# Fitting a minibinder to coiled-coil domain-containing protein 84

How does a small protein grip a helix that is mostly polar? This site on coiled-coil domain-containing protein 84, from Crassostrea gigas, mixes acidic and basic side chains with a few nonpolar ones, beside some loops. Burying a charge costs it its water, so a binder must offer something in return. All structures and outcomes here are computed predictions, not assay results.

Target sequence: MFTQFQFCQLCRLNHKKKRKHIYSIRHQNVVNNILEKYLRKVTEARSNLKSPQIHNAQFERGAKFWCHFCVEEELKHMELDTCTVKYGGLIEHIASYEHKRKMYNFFYENKVDETKRHPDLFHMPEEELKKFKEKVAIQAKEYDSGNREELEKSAEKIRQTDALRNQVVQSHHFSTLKVCGA

Starting binder, 64 residues with two helices: MKLTKEEKEEERENIKIALRMIRQIRNILEASGSSSSSSSKKKYIKLAIELIALVPRMLARLLQ

Predicted structure:
């Protein structure tokens, strides 16, 4: 039976095999490579769950990652007022209900081998995200306060040097004018 | 009024530090968005204005 060519977005291939293409060695190899790449990204981000990394506000600002399950770009980091939380966007994304739903659809539609699914790694419960955000709030506040204190301290040293240079000028002027009386 | 060699070098270093701090504050303010009027934003602005005023004074002393 003749059927129309179908395009496989994952393999970037036109084929006539209908659903049989999903079971092909080529398709399964592409799927496994995608899962391995995405798992590495997710695992790296998950390593930050207990110890969030806070960076300056310009750190990789606007950087995105591709989610193979949701077929969309998402922000990689969390952009706060005065700082950036490394991988915060990726962590929020993998905790979302929609990402969980798309993950299971991806596994089913592509006949992913059970040993490669890793649902406990590709998804996290909202309670774990809440704990991460609580740590981020504390650390972001400390980061901003510390940065402000450092800037103020450096400015004070410059102010003191400026005042000293003005004091030397005033001292020379004062010595020239002599103080009347005792 | 002439600064010593050491005092001139200190002024040069302080100018570099002040300019770096001004850039850091600019980057912070750019990231925080235009709608923010928080107490923290006002403190950064005040500090930047002060540093901007200090640089010409340090330069004037250095060039004497």
């Amino acid at each position: 039976m003749f059927t129309q060519f179908q395009f496989c977005q994952l393999c970037r291939l036109n084929h006539k095999k209908k659903r049989k293409h999903i079971y092909s060695i080529r398709h399964q190899n592409v799927v496994n490579n995608i899962l391995e790449k995405y798992l590495r990204k997710v695992t790296e981000a998950r390593s930050n769950l207990k110890s969030p990394q806070i960076h300056n506000a310009q750190f990789e600002r606007g950087a995105k990652f591709w989610c193979h399950f949701c077929v969309e770009e998402e922000l990689k980091h969390m952009e706060l007022d005065t700082c950036t939380v490394k991988y915060g966007g990726l962590i929020e994304h993998i905790a979302s209900y929609e990402h969980k739903r798309k993950m299971y659809n991806f596994f089913y539609e592509n006949k992913v081998d059970e040993t490669k699914r890793h649902p406990d790694l590709f998804h996290m419960p909202e309670e774990e995200l809440k704990k991460f955000k609580e740590k981020v709030a504390i650390q972001a506040k400390e980061y901003d306060s510390g940065n402000r204190e450092e800037l103020e301290k450096s400015a004070e040293k410059i102010r003191q040097t400026d005042a000293l240079r003005n004091q030397v000028v005033q001292s020379h002027h004062f010595s020239t004018l002599k103080v009347c009386g005792a | 009024m002439k600064l010593t060699k050491e005092e001139k070098e200190e002024e040069r270093e302080n100018i570099k530090i002040a300019l770096r701090m001004i850039r850091q504050i600019r980057n912070i303010l750019e990231a925080s968005g235009s709608s923010s009027s928080s107490s923290s934003k006002k403190k950064y602005i005040k500090l930047a204005i002060e540093l901007i005023a200090l640089v010409p004074r340090m330069l004037a002393r250095l060039l004497q």

Each step mutates the binder and is compared with the working design, the best so far.

## The two binder helices

Q: The first step makes K2P, I28T, K41T and M58I. I28 rests on target T82 and M58 on target I158, while neither lysine has a steady partner. Do these mutations help or hinder predicted binding?

A: They help, and all are carried forward. T28 still meets T82, I58 only grazes I158, and P2 and T41 stay clear. Binder Q24 gains a hydrogen bond to target N147, while binder S40 loses one to target R148. These contacts do not clearly explain the gain.

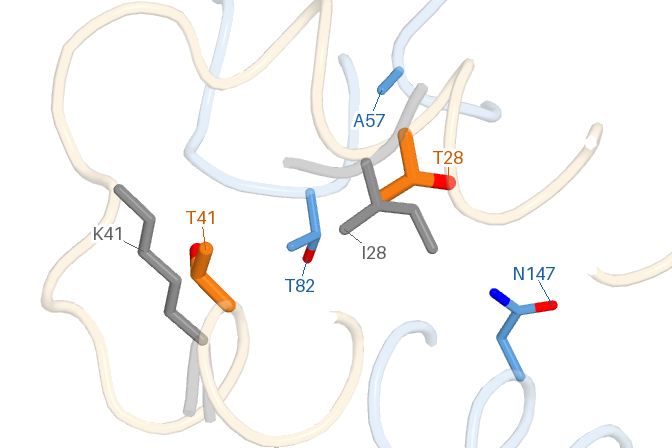
I28T and K41T near target A57, T82 and N147, with old side chains gray, new ones orange and target residues blue. Only one of the repeated predictions is pictured each time, with dashes for its possible hydrogen bonds; the text follows the consensus of the predictions, so the two can differ.

Q: T28 touches target T82, S38 brushes D81, and L51 lies against A155. Y44 contacts the target's T82, R148 and L151 and hydrogen-bonds to D144 and N147. Are T28R, S38H, Y44K and L51M expected to increase affinity?

A: No, a large decrease is expected. R28 forms a salt bridge with D144 and M51 keeps A155, but H38 and K44 find no steady partner. Losing the well-connected tyrosine is a plausible cause.

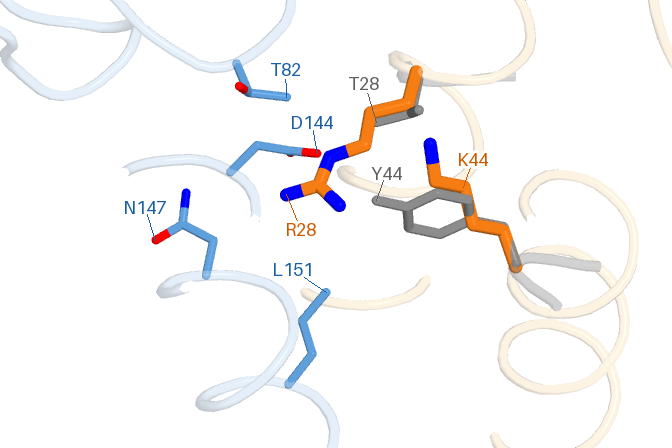
Y44K and T28R near target T82, D144, N147 and L151, with the old binder laid onto the new pose.

Q: Consider E11M, M21L, R57K and I58N. E11 pairs with target R165, M21 covers L151, S154 and A155, R57 bonds to D162 and N166, and I58 grazes I158. Does predicted binding rise, fall or hold?

A: It falls sharply, and no reliable placement emerges. Charge pairing and nonpolar packing change together, so the cause is unresolved.

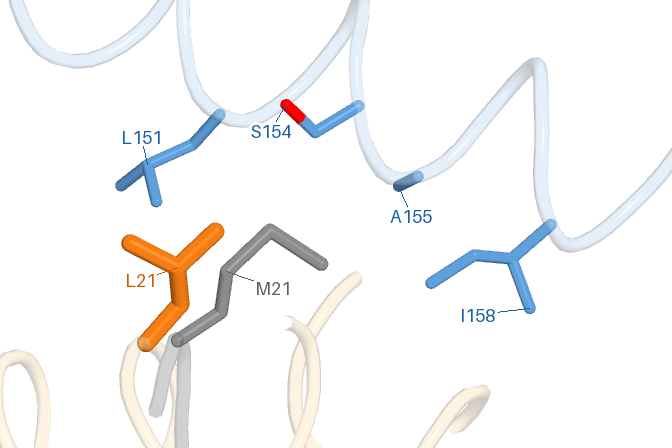
M21L laid onto the earlier pose, beside target L151, S154, A155 and I158.

## The ends of helix 2 and the connecting loop

Q: K43 lies against the like-charged target R148, binder R61 pairs with target D162 and touches R165, and Q64 has no steady contact. Is the K43H, R61Y, Q64L variant predicted to improve on the working design?

A: Yes, and it becomes the working design. H43 hydrogen-bonds to target R148 and E152. Y61 hydrogen-bonds to the side chain and backbone of D162 and lies against R165 and V169, which L64 just reaches. Binder E7 gains a salt bridge to R165 and S40 regains R148, though the hydrogen bonds to N147 go. Replacing positive charges beside target arginines probably eases repulsion, but no mutation is tested alone.

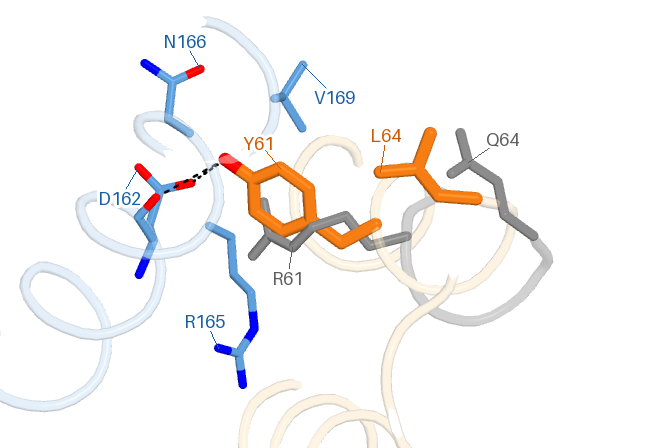
R61Y and Q64L beside target D162, R165, N166 and V169.

Q: L19 has no steady target contact, S32 rests on target D81, and S38 brushes it. What is the predicted verdict on L19Q, S32A and S38T?

A: A major hindrance, leaving no dependable pose. Such light contacts do not explain it, though L19 may support the binder's own fold.

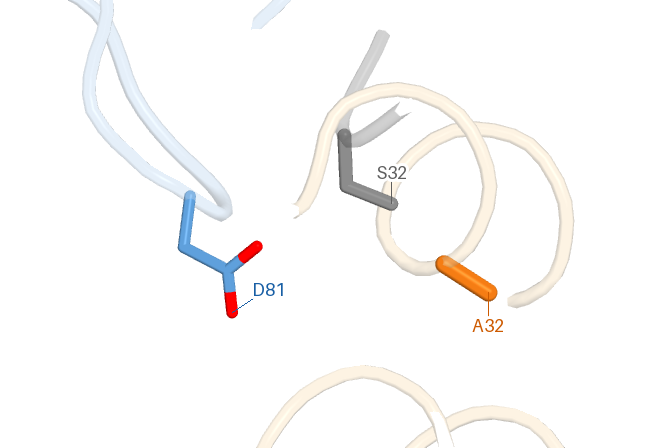
S32A laid onto the earlier pose, beside target D81.

Q: E7 pairs with target R165, M21 covers the L151 patch, Y44 bonds to D144 amid T82, R148 and L151, and I49 has no steady partner. Should we expect higher affinity from E7Q, M21S, Y44K and I49A?

A: No, much lower affinity is expected. K44 pairs with D144, but Q7 loses R165 and S21 only skims target E150 and S154. The binder shifts, with E11 trading R165 for target K157. Serine is probably too small and polar to fill in for methionine.

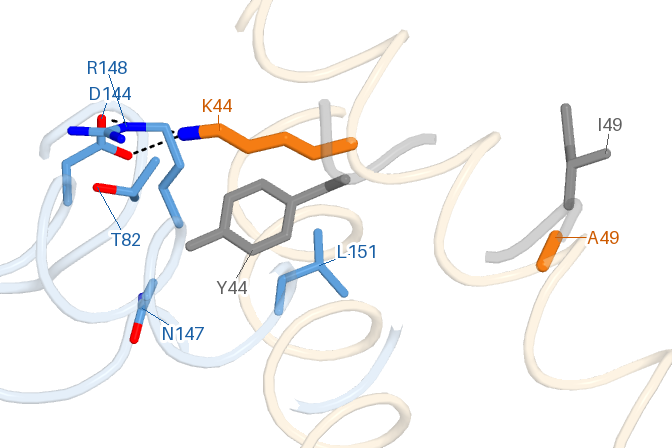
Y44K and I49A, with target T82, D144, N147, R148 and L151.

## Along the target helix

Q: Consider L3M, A18R, S32F and E50A. L3 grazes target R165, A18 grazes I158, S32 touches D81, and E50 pairs with R159. Is modelled binding raised, lowered or preserved?

A: Greatly lowered, with no trustworthy pose. Bulky replacements for A18 and S32 may crowd the interface, and alanine cannot pair with R159.

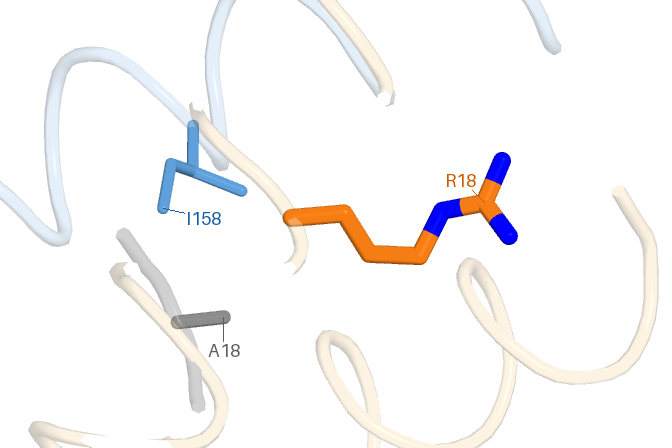
A18R laid onto the earlier pose, beside target I158.

Q: L3 and E7 meet target R165, S32 meets D81, and Y61 spans D162, R165 and V169. Is the L3Q, E7S, S32I, Y61H variant a predicted improvement?

A: No, it is a long way backward, and its placement is uncertain. Serine gives up a charge and histidine has less reach than tyrosine, either of which could loosen the hold around R165.

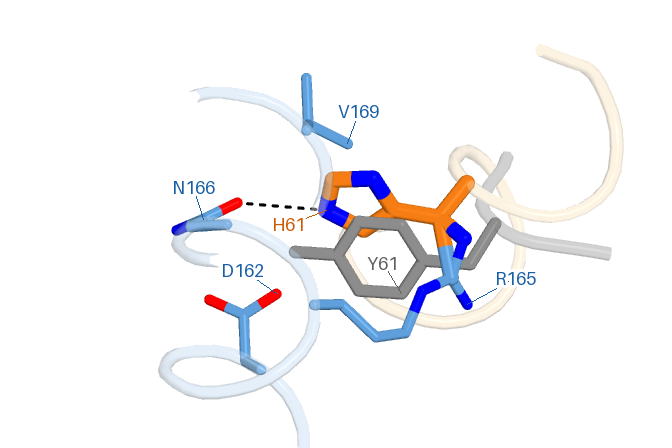
Y61H beside target D162, R165, N166 and V169.

Q: I17 lies against target I158, H43 bonds to R148 and E152, Y44 bonds to D144, and E50 pairs with R159. Are I17T, H43Q, Y44R and E50D a predicted help, a hindrance or neither?

A: A large hindrance. T17 keeps I158, but Q43 and D50 scarcely reach their arginines. R44 pairs with D144 while sitting close to R148. Repulsion there, and aspartate's shorter reach, probably contribute.

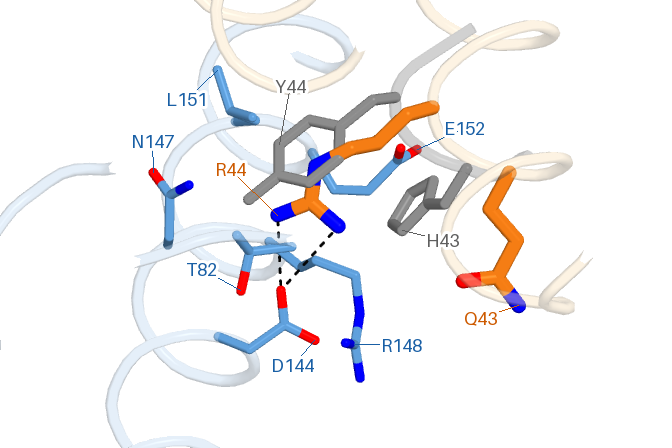
Y44R and H43Q among target T82, D144, N147, R148, L151 and E152.

## The charged patches

Q: E7 and E10 form salt bridges with target R165, and S32 touches D81. Are E7Q, E10Q and S32A expected to strengthen binding?

A: No, far weaker binding is expected. A32 still touches D81, but neither glutamine holds R165, and binder H43 loses its hydrogen bond to R148. Glutamine resembles glutamate in shape, which suggests that the charge matters.

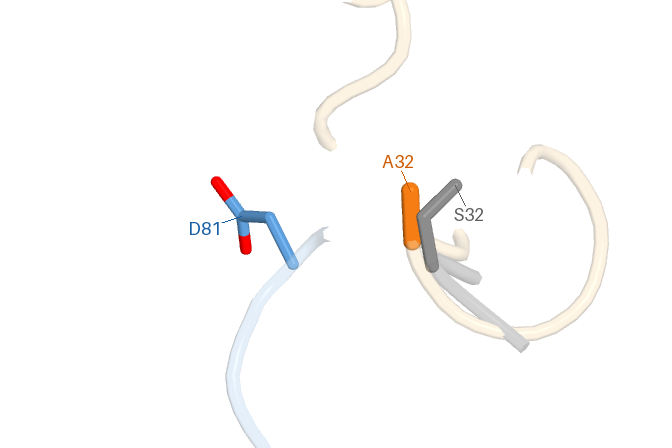
S32A beside target D81.

Q: Consider E10Q, E11N and R57K, where the glutamates pair with target R165 and the arginine with D162. What happens to predicted affinity?

A: It drops steeply, and no convincing pose remains. Neutralizing the acids may again be responsible, although R57K could contribute.

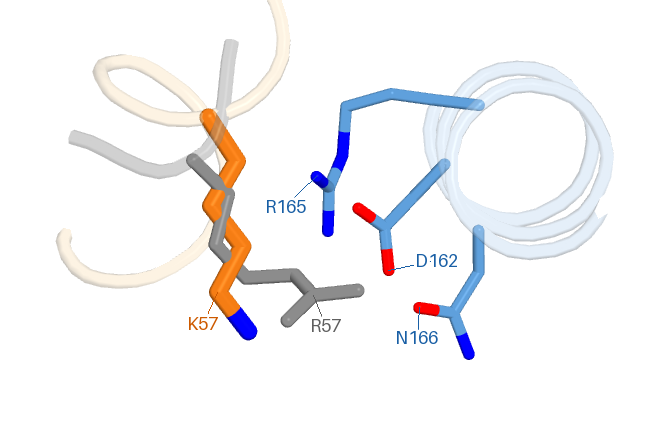
R57K beside target D162, R165 and N166.

Q: H43 hydrogen-bonds to target R148 and E152, Y44 to D144, and Y61 to D162. Are H43R, Y44R and Y61R predicted to improve the working design?

A: No, they set it far back. R44 and binder R61 form salt bridges with the aspartates, but their packing on L151 and V169 is gone, and R43 faces the like-charged R148. Each aspartate has an arginine nearby, which likely makes added positive charge a poor trade.

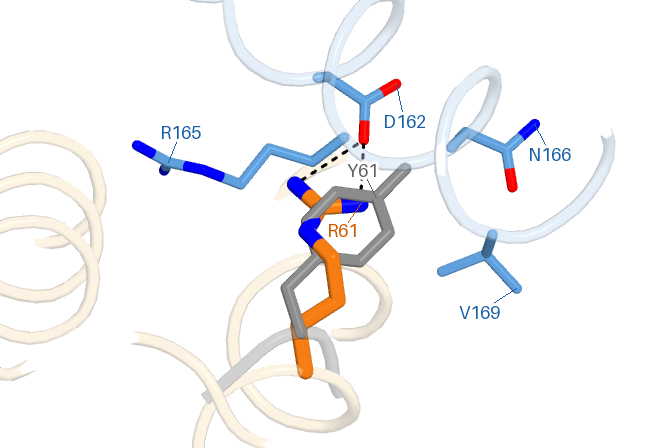
Y61R beside target D162, R165, N166 and V169.

## Rings along the interface

Q: N14 touches target I158, A18 grazes it, T28 rests on T82, and H43 bonds to R148 and E152. What is the computed verdict on N14W, A18M, T28Y and H43E?

A: They hinder binding badly. W14 spreads over target K157, I158 and T161, M18 meets I158, and Y28 keeps T82. However, E43 has no steady partner, and binder E7 and E10 lose their salt bridges to R165. The added bulk may push helix 1 out of position.

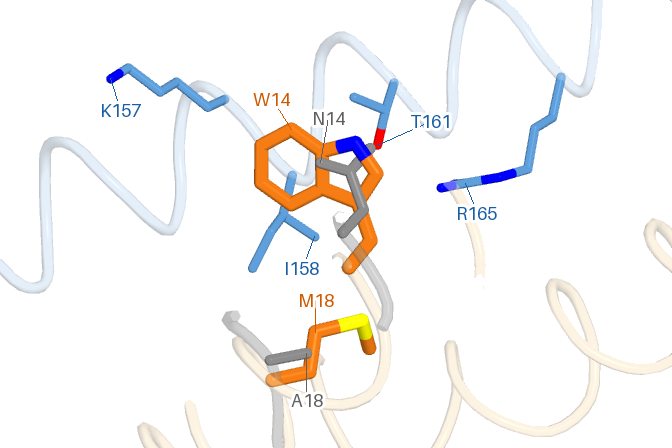
N14W and A18M near target K157, I158, T161 and R165.

Q: L3 grazes target R165, N27 makes a backbone hydrogen bond with Q58, and E50 pairs with R159. Is affinity expected to rise with L3V, N27F and E50K?

A: No, a large fall is expected, and the binder finds no reliable position. Lysine could repel R159, and phenylalanine may fit poorly against the Q58 loop.

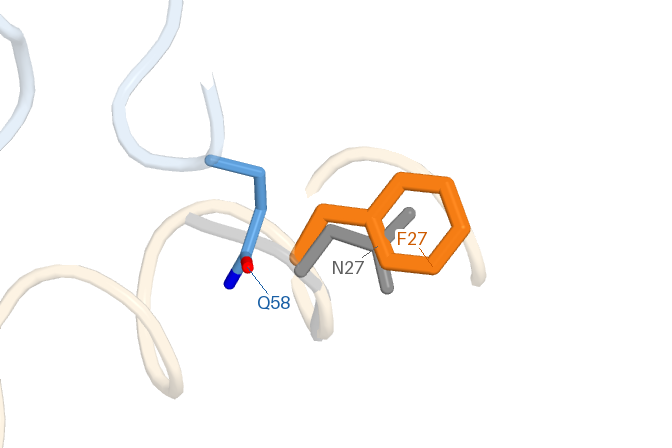
N27F laid onto the earlier pose, beside target Q58.

Q: Consider N27D, Y44F and Y61F. N27 meets target Q58, while the tyrosines hydrogen-bond to D144 and D162. Do these mutations raise, lower or preserve predicted binding?

A: They lower it greatly. D27 loses Q58. F44 keeps R148 and L151 but not D144, and F61 leaves D162 for target T161, L164, R165 and V168. Binder E7 and E10 lose their salt bridges to R165. The tyrosine hydroxyls probably help position the rings, though N27D may share the blame.

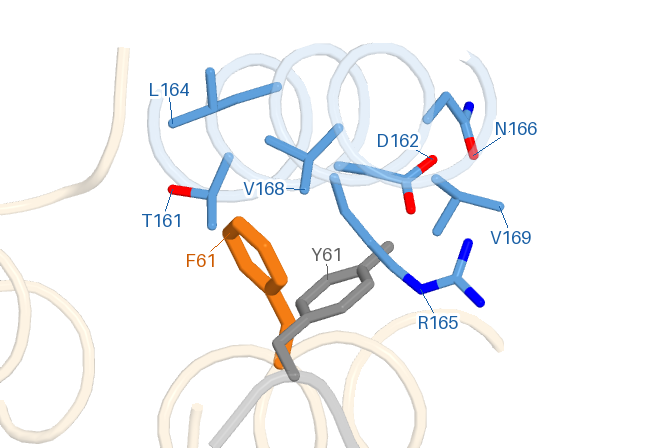
Y61F among target T161, D162, L164, R165, N166, V168 and V169.

## The whole interface

The best design comes from step 4. It carries K2P, I28T, K41T, K43H, M58I, R61Y and Q64L, and is predicted to bind better than the start, with a confidently modelled interface.

Final sequence: MPLTKEEKEEERENIKIALRMIRQIRNTLEASGSSSSSSSTKHYIKLAIELIALVPRILAYLLL

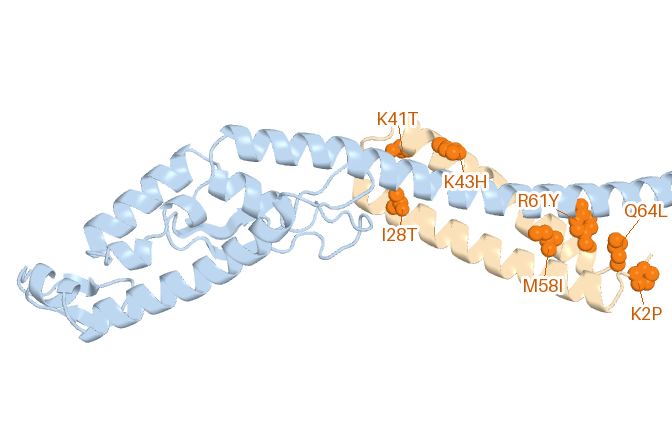
The final complex, with the target pale blue, the binder pale orange and side chains that differ from the start as orange spheres.

Q: What does this target want from a binder?

A: Mutations always came in groups, so each preference is an inference. The predictions favor acids at binder positions 7, 10 and 11 around target R165, glutamate at 50 to reach R159, and arginine at 57 for D162. They favor tyrosines at 44 and 61, which bond to target D144 and D162 while packing on neighboring side chains, and histidine at 43 between R148 and E152.

In the middle, binder I17 and M21 supply nonpolar cover for target I158 and L151. Modest side chains at 27, 28, 31 and 32 meet the target's loops.

The predictions disfavor neutralizing or shortening the acids, stripping the tyrosine hydroxyls, adding bulk along helix 1, and placing positive charges beside target arginines, even where a salt bridge is on offer.